Antibody substitutions against a phosphoribosylglycinamide formyltransferase

A phenylalanine flanked by glycines, on a loop between two strands, marks this site on phosphoribosylglycinamide formyltransferase from Bacillales. The binder is an antibody Fv.

Target sequence: MENMFENDSDVILEKLRAICLALPEAVELIDGFGHNTFKVNGKSFVISGESDKGFRLSFKSDRKTQEFLLHNDYFFRTPYIGQHGWVSIQNPAGEQWDELTGLIQEAYLRAAPKRLVKQWMESREKE

Starting design: VH: EVTLKESGPALVKPTQTLTLTCTFSGFSLSTAGAVAGWIRQPPGKALEWLANIHDEGIEFYNPSLKNRLTISKDTSKNQVVLTMTNMDPVDTATYYCARPENGAVAVWGQGTMVTVSS VL: DIQMTQSPSSLSASVGDRVTITCLASEDGYNSVAWYQQKPGKAPKLLIYAASTLQSGVPSRFSGSGSGTDYTLTISSLQPEDFATYYCQQAALFIFTFGGGTKVEIK

The predicted pose of the binder on its target:
């Protein structure tokens, strides 16, 4: 069996896939810039990829939530699209994943149509 | 198979607005993840990226030119349009339409030469 | 704002020589560097993408290497048809930045 996780970026991407692809009708695609992009209803809610500083994870938020999140040193405004509420984190660590899971789910809900939001809310009530 | 064809004026006067249209064939601009862009090259000089437009309609511009550039697309016509205001003789260049893929420009238009002079 | 510093700006070499062209990124590269060949009067032709992946139909004498900020295009045995100007290009999230170009002249 080949080693699937040759570096920290592969591990981070697999965690990200587990979160994003569990969401109803979420899909992963590689965009025209080579990013691992996660979409629902044709709208991106997470954009990710390797950089020379490791792995960058970016998620869509709103301006007020972005402003709040940017008080944390490990979050930064996503270059070029930050004015649209995008927030980034570099090389997310284990303790940050609970917070990130919630933020990613919120990003999904902002992009998803009402039908899927209702479906997701109903599945959570059964838990 | 995928081809890009630029159209627009060959000559503009200083201060005028340039409008260039690129028509895509063999590839739909409505494709998920699709990016289209513009790159120019002054005679004898380096390539300079101008703008990209993403499949969701989000636009990105070269920061040194952002106040002069507008990129838009019409997916029903499979076209991308570049508008550049306040043209100057230093803007004389070949303008290329581009289709990025995997972070690189795999398909280029043949280019259209635009001369800016009185 | 990312800058790509390409060197040398020109070089002369003989058929059969090993040629190396270098690009330095000023900051975050996303490891998304491409190399292009351009002959006079023509649009650029993609040679390498993702730093080291050879584009289909490109001869195997072309190779790309590097990561982070340092990237290299190598032509292992220069051929007469390789007379051209070469450009590196970085894709940084949503934008492109081109190097200044390297003109390769055959002696």
């Amino acid at each position: 069996m080949e080693n699937m996780f040759e570096n920290d970026s592969d591990v981070i991407l697999e965690k990200l896939r587990a979160i994003c692809l569990a969401l109803p009708e979420a899909v992963e695609l590689i965009d025209g810039f080579g990013h691992n992009t996660f979409k629902v209803n044709g709208k991106s809610f997470v954009i990710s990829g390797e950089s020379d500083k490791g792995f960058r994870l970016s998620f869509k938020s709103d301006r007020k939530t972005q402003e709040f999140l940017l008080h944390n040193d490990y979050f930064f405004r996503t270059p070029y699209i930050g004015q649209h509420g995008w927030v980034s984190i570099q090389n997310p660590a284990g303790e940050q994943w609970d917070e990130l899971t919630g933020l990613i789910q919120e990003a999904y809900l902002r992009a998803a149509p009402k039908r899927l939001v209702k479906q997701w809310m109903e599945s959570r009530e059964k838990e | 198979e995928v081809t890009l064809k630029e159209s627009g004026p060959a000559l503009v006067k200083p201060t005028q607005t340039l409008t260039l249209t690129c028509t895509f064939s063999g590839f739909s601009l409505s494709t998920a993840g699709a990016v289209a862009g513009w790159i120019r090259q002054p005679p004898g000089k380096a390539l300079e990226w101008l703008a990209n437009i993403h499949d969701e309609g989000i636009e990105f511009y070269n920061p040194s030119l952002k106040n002069r550039l507008t990129i838009s697309k019409d997916t029903s016509k499979n076209q991308v349009v570049l508008t550049m205001t306040n043209m100057d003789p230093v803007d004389t260049a070949t303008y290329y339409c581009a289709r990025p893929e995997n972070g690189a420009v795999a398909v280029w238009g043949q280019g259209t030469m635009v001369t800016v002079s009185s | 704002d990312i800058q790509m510093t390409q060197s040398p700006s020109s070089l002369s070499a003989s058929v059969g020589d090993r040629v190396t062209i270098t690009c330095l990124a000023s900051e975050d590269g996303y490891n998304s560097v491409a190399w292009y060949q351009q002959k006079p009067g023509k649009a650029p032709k993609l040679l390498i993408y993702a730093a080291s992946t050879l584009q289909s139909g490109v001869p195997s004498r072309f190779s790309g290497s590097g990561s982070g900020t340092d990237y290299t295009l190598t032509i292992s045995s220069l051929q007469p048809e390789d007379f051209a100007t070469y450009y590196c290009q970085q894709a940084a999230l949503f934008i492109f930045t081109f190097g200044g170009g390297t003109k390769v002249e055959i002696k």

Binder residues carry the label VH or VL, and all others, including that phenylalanine, F33, belong to the target. Numbering is sequential along each chain. Each step makes substitutions in the working design, the best so far, and is judged against it. All structures and outcomes here are computed predictions about the interface, not measurements.

1. Problem: VL G29 only grazes target D52, while VL F94 rests against H35, Y80 and I81. Relative to the working design, is VL G29→E/F94→Y predicted to bind more tightly or more loosely? Solution: More loosely, so the starting design stays. The glutamate forms a salt bridge with R56, and the tyrosine trades Y80 for F33 and I47. Burying a hydroxyl or losing glycine's flexibility may outweigh these gains.

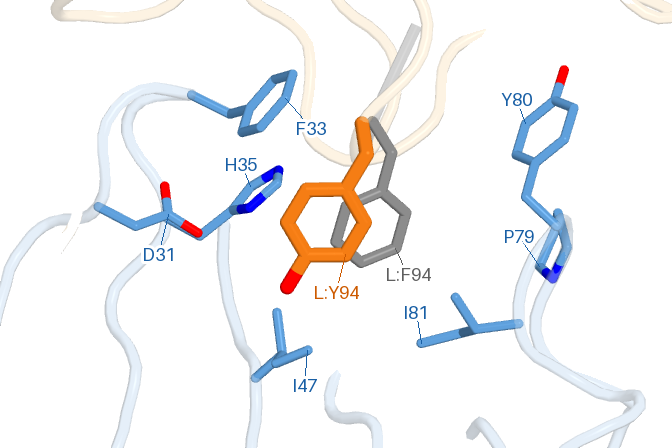
VL F94→Y, with the old side chain gray and the new one orange, among target residues in blue, including F33, H35, I47, Y80 and I81. Here and below, any dashes link polar atoms that lie close in one sampled model; the discussion ignores those that don't recur across predictions.

2. Problem: VH E56 pairs with target K39, lies against K43 and hydrogen-bonds to S44, while VL F94 contacts H35, Y80 and I81. Should we expect VH E56→S/VL F94→H to leave binding intact, or change it? Solution: Change it, much for the worse. No reliable pose emerges to show new contacts. Serine cannot keep the salt bridge and histidine is more polar than phenylalanine, so either could contribute.

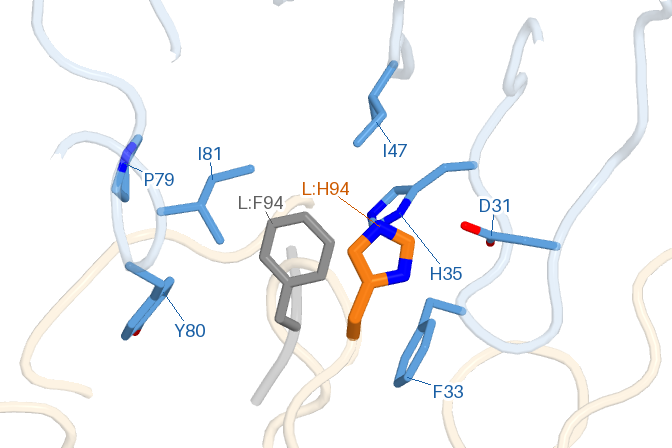
VL F94→H beside target F33, H35, Y80 and I81.

3. Problem: VH G33 in CDR-H1 hydrogen-bonds to target G32, backbone to backbone, and VL F94 sits against H35, Y80 and I81. Is VH G33→K/VL F94→I predicted to bind worse than the working design? Solution: Yes, far worse. The antibody cannot be placed with confidence. Lysine may crowd the close backbone approach, and branched isoleucine may fit poorly where a flat ring lay.

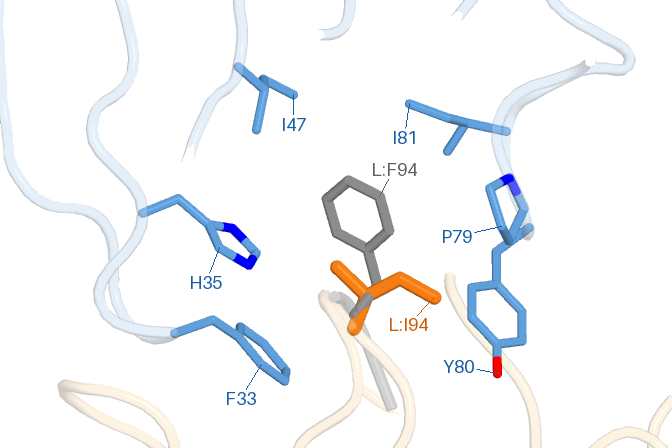
VL F94→I, laid onto the earlier design's pose, near target F33, H35, Y80 and I81.

4. Problem: VH E56 engages target K39, K43 and S44. VL L93 touches H35, P79 and Y80, and its backbone hydrogen-bonds to H35. Is VH E56→T/VL L93→D a tighter or a looser binder in the prediction? Solution: Much looser, with no dependable pose. Plausible costs are the lost charge pair and a carboxylate facing the proline and tyrosine rings.

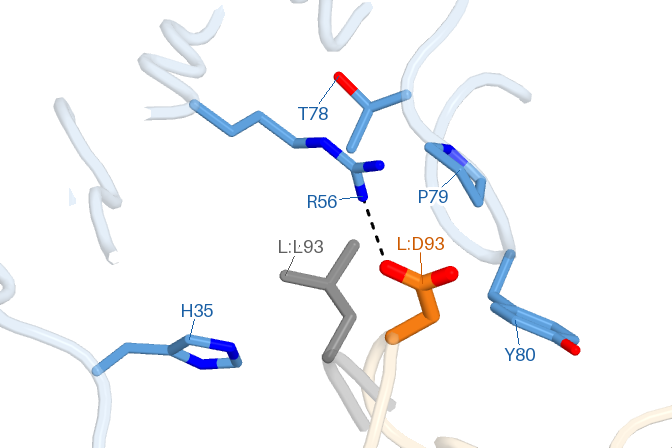
VL L93→D with target H35, R56, P79 and Y80.

5. Problem: In CDR-L1, VL D28 forms a salt bridge with target K53 but sits near the like-charged D52. VL S32 makes no steady contact. Should we expect VL D28→P/S32→R to preserve binding or alter it? Solution: Alter it, for the worse. The antibody adopts a different pose, with the arginine paired to E106 and the proline brushing D98. The new salt bridge apparently does not repay leaving the original arrangement.

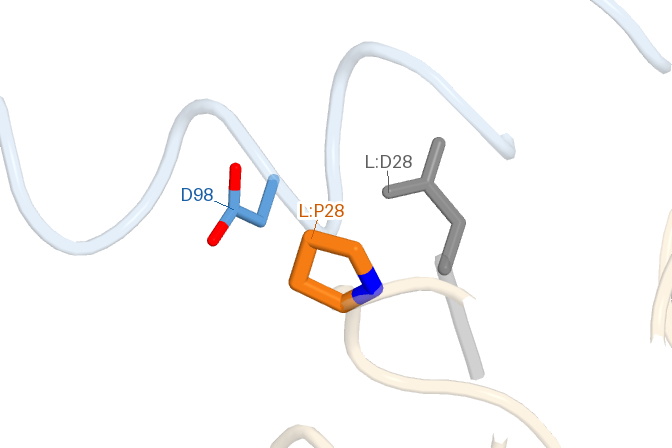
VL D28→P near target D98, with the old binder laid onto the new pose.

6. Problem: VH A36 has no lasting contact with the target, whereas VL F96 leans on F33. Is VH A36→I/VL F96→L predicted to be worse at binding? Solution: Yes, worse. The leucine still meets F33, as VH N52 now does, and the isoleucine gains no steady contact. Ring-to-ring packing may be preferable here, or the bulkier isoleucine may disturb the antibody itself.

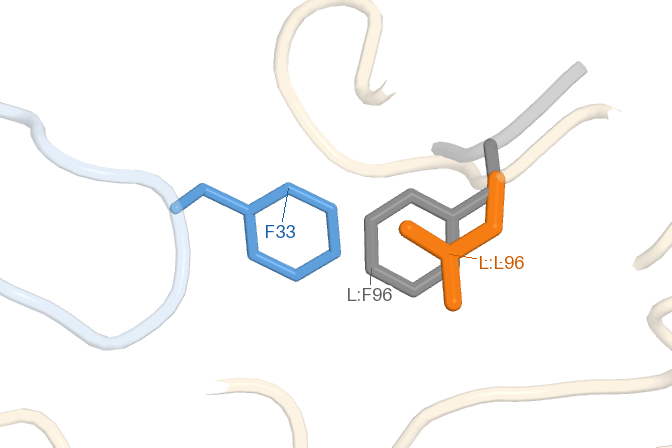
VL F96→L next to target F33.

7. Problem: VH H54 lightly touches target D31 and K39, and VL A92 skims Y80. Is modelled binding tighter or looser with VH H54→L/VL A92→R? Solution: Looser. The leucine reaches F33, and the arginine pairs with D52 but approaches the positive R56. Nearby, VL A91 loses F33 and VL F94 exchanges Y80 for F33. Repulsion or this rearrangement of CDR-L3 could outweigh the added contacts.

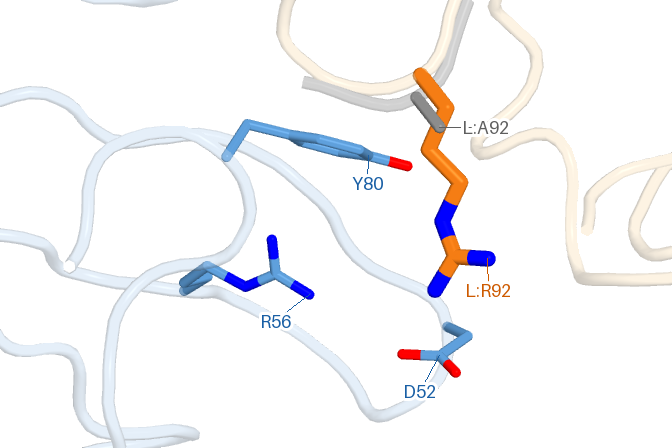
VL A92→R among target D52, R56 and Y80.

8. Problem: VH H54 makes only marginal contact with target D31 and K39, as VL N31 does with S51. Should we expect VH H54→W/VL N31→P to leave binding intact, or change it? Solution: Change it, much for the better, and this becomes the working design. The tryptophan hydrogen-bonds to D31 and lies across F33, S44 and I47, while the proline settles against S51. VH N52 and VH F60 also gain contact with F33, although VL A91 loses it. Fuller packing probably helps, but neither substitution is tested alone.

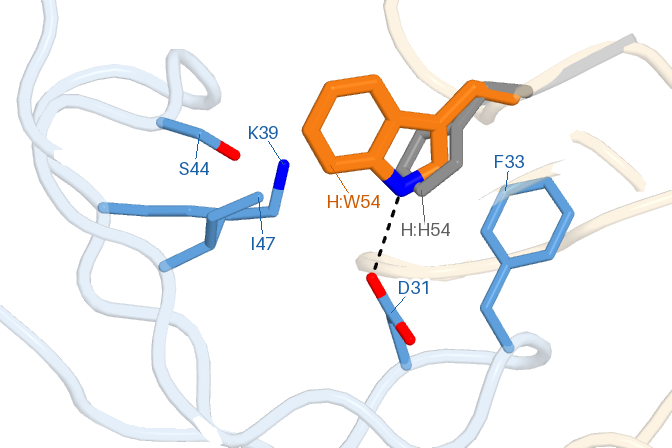
VH H54→W with target D31, F33, K39, S44 and I47.

9. Problem: VH F60 in CDR-H2 now contacts target F33, Y80 and I81, and VL P31 rests on S51. Is VH F60→W/VL P31→N predicted to bind worse than the working design? Solution: No, it is better, and both substitutions carry forward. The tryptophan keeps those neighbors and adds a hydrogen bond to the Y80 backbone, which a phenylalanine side chain cannot donate. The restored asparagine still touches S51, and the VL G29 backbone gains a bond to that serine. Either bond may help, and the proline appears dispensable.

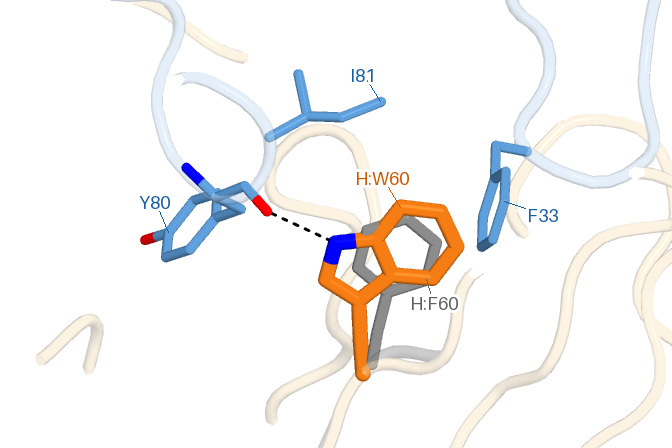
VH F60→W beside target F33, Y80 and I81.

10. Problem: VH E101 in CDR-H3 shares a backbone hydrogen bond with target G32. VL L93 bonds to H35 through its backbone and contacts P79 and Y80. Is VH E101→L/VL L93→P predicted to be a tighter or a looser binder? Solution: Far looser. The G32 bond survives, but the proline retains only Y80, and VL G29 loses a bond to D52. Proline lacks a backbone NH, which probably explains the missing H35 bond, though removing the glutamate may also hurt.

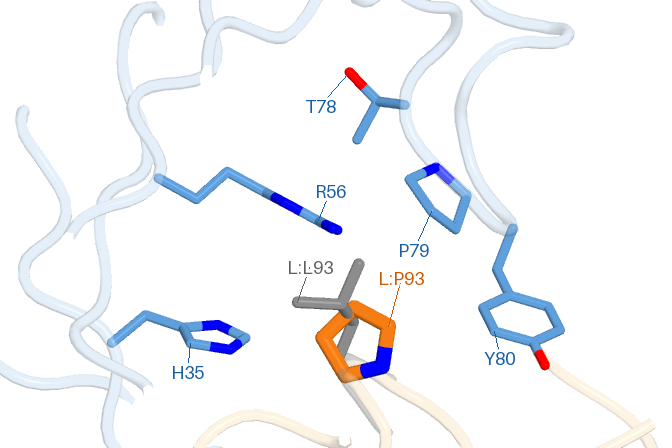
VL L93→P near target H35, P79 and Y80.

11. Problem: VH E56 pairs with target K39, touches K43 and hydrogen-bonds to the side chain and backbone of S44. VH I58 lies against H84. Should we expect VH E56→Y/I58→L to preserve binding or change it? Solution: Change it, greatly for the worse. The leucine keeps H84. The tyrosine keeps K43 and the S44 backbone but gives up the salt bridge and the bond to the serine side chain, losses that seem the likelier cause.

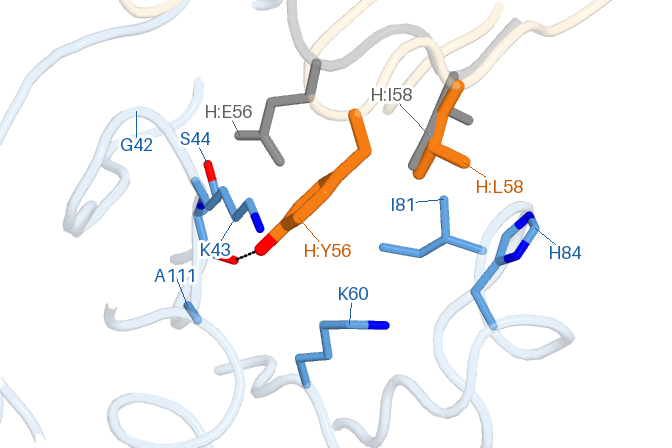
VH E56→Y/I58→L with target residues including K43, S44 and H84.

12. Problem: VH V35 nestles against target G32 and F33, while VL D28 pairs with K53 close to D52. Is predicted binding worse with VH V35→R/VL D28→Y? Solution: Yes, far worse. The pose is too uncertain to read contacts from. A long, charged arginine may not fit beside F33, and tyrosine cannot replace the salt bridge.

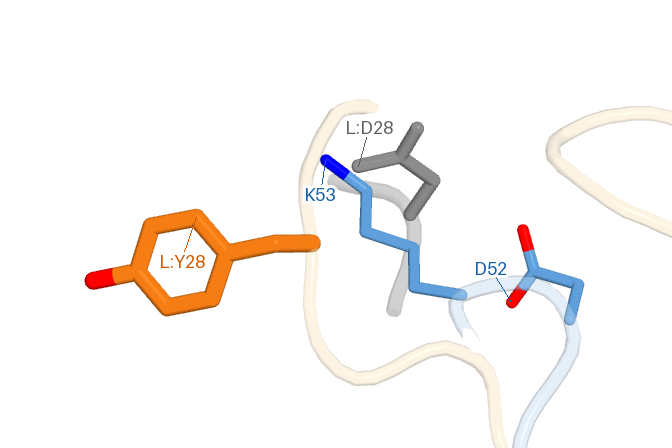
VL D28→Y, laid onto the earlier design's pose, beside target D52 and K53.

13. Problem: VH N102 makes a backbone hydrogen bond with target G32, and VL F94 now sits among F33, H35, I47 and I81. Relative to the working design, is VH N102→R/VL F94→W modelled as tighter or looser? Solution: Much looser. Both residues keep their contacts, with the arginine adding I30 and the tryptophan adding Y80. However, VH W60 loses its bond to Y80 and VL G29 its bond to S51, suggesting that extra bulk displaces other parts of the interface.

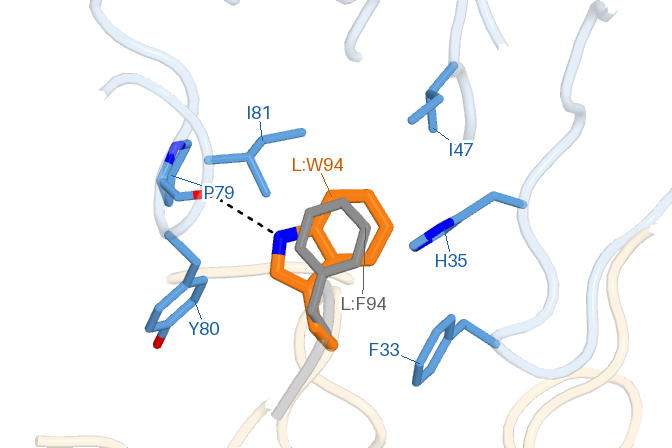
VL F94→W among target F33, H35, I47, Y80 and I81.

14. Problem: VH E56 faces target K39, K43 and S44, and VL F94 meets F33, H35, I47 and I81. Should we expect VH E56→R/VL F94→E to leave binding intact, or change it? Solution: Change it, much for the worse. No trustworthy pose is found. In the previous arrangement, arginine would face lysines and glutamate would enter a largely nonpolar patch, both probably unfavorable.

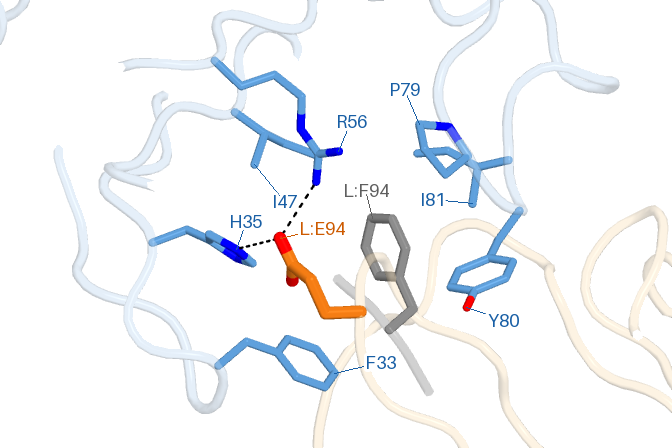
VL F94→E near target F33, H35, I47, R56 and I81.

15. Problem: VH W54 hydrogen-bonds to target D31 and covers F33, S44 and I47, while VL A92 scarcely reaches Y80. Is VH W54→D/VL A92→K predicted to bind worse than the working design? Solution: No, they are comparable, and the working design stays. The aspartate only brushes F33, the lysine only brushes Y80, and VH W60 loses its bond to Y80. These thinner contacts do not explain the result, which cautions against crediting step 8 to tryptophan alone.

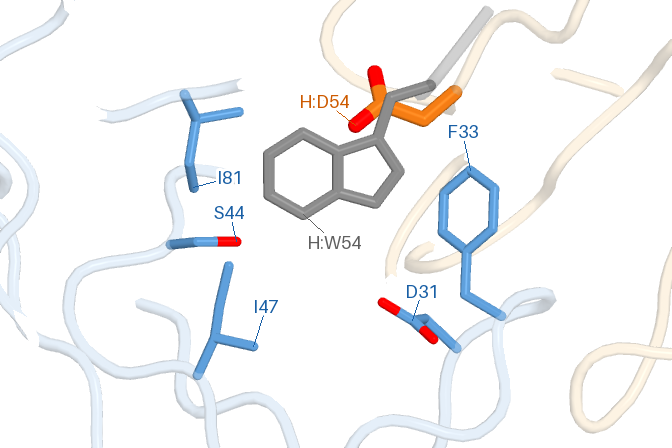
VH W54→D with target D31, F33, S44 and I47.

The best design overall comes from step 9. It differs from the start by VH H54→W/F60→W, has a confidently modelled interface, and is predicted to bind far better.

Final design: VH: EVTLKESGPALVKPTQTLTLTCTFSGFSLSTAGAVAGWIRQPPGKALEWLANIWDEGIEWYNPSLKNRLTISKDTSKNQVVLTMTNMDPVDTATYYCARPENGAVAVWGQGTMVTVSS VL: DIQMTQSPSSLSASVGDRVTITCLASEDGYNSVAWYQQKPGKAPKLLIYAASTLQSGVPSRFSGSGSGTDYTLTISSLQPEDFATYYCQQAALFIFTFGGGTKVEIK

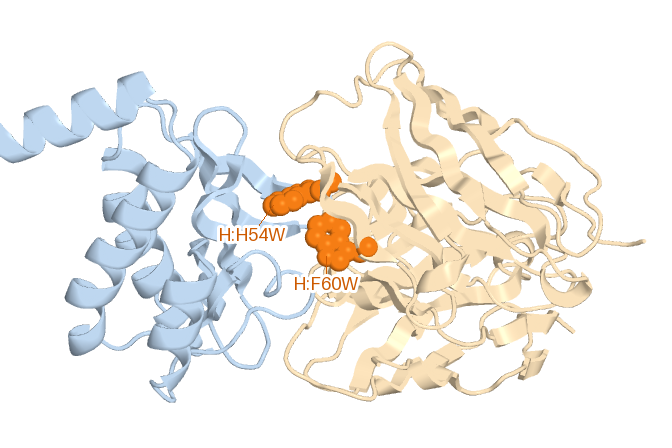
The whole final complex, with the target pale blue, the binder pale orange and the VH H54→W/F60→W side chains as orange spheres.

The predictions favor a binder that surrounds target F33 with mostly nonpolar side chains, here VH V35, VH W54, VH W60, VL F94 and VL F96. Next door, target G32 takes backbone hydrogen bonds from VH G33 and from VH E101 through VH G103. Tryptophan appears to suit VH 60, where it can both pack and bond to Y80. It also fits VH 54, although a variant with aspartate there and lysine at VL 92 does about as well.

Around this center, the predictions favor glutamate at VH 56 for target K39 and S44, leucine at VL 93 for H35, P79 and Y80, phenylalanine at VL 94, and aspartate at VL 28 for K53. Every variant replacing one of these fares worse, though always alongside a second substitution. The patterns to avoid appear to be long charged side chains at VH 33 and VH 35, polarity or extra bulk at VL 94, an acid or proline at VL 93, and loss of the negative charge facing the target's lysines. A new salt bridge elsewhere does not ensure better predicted binding.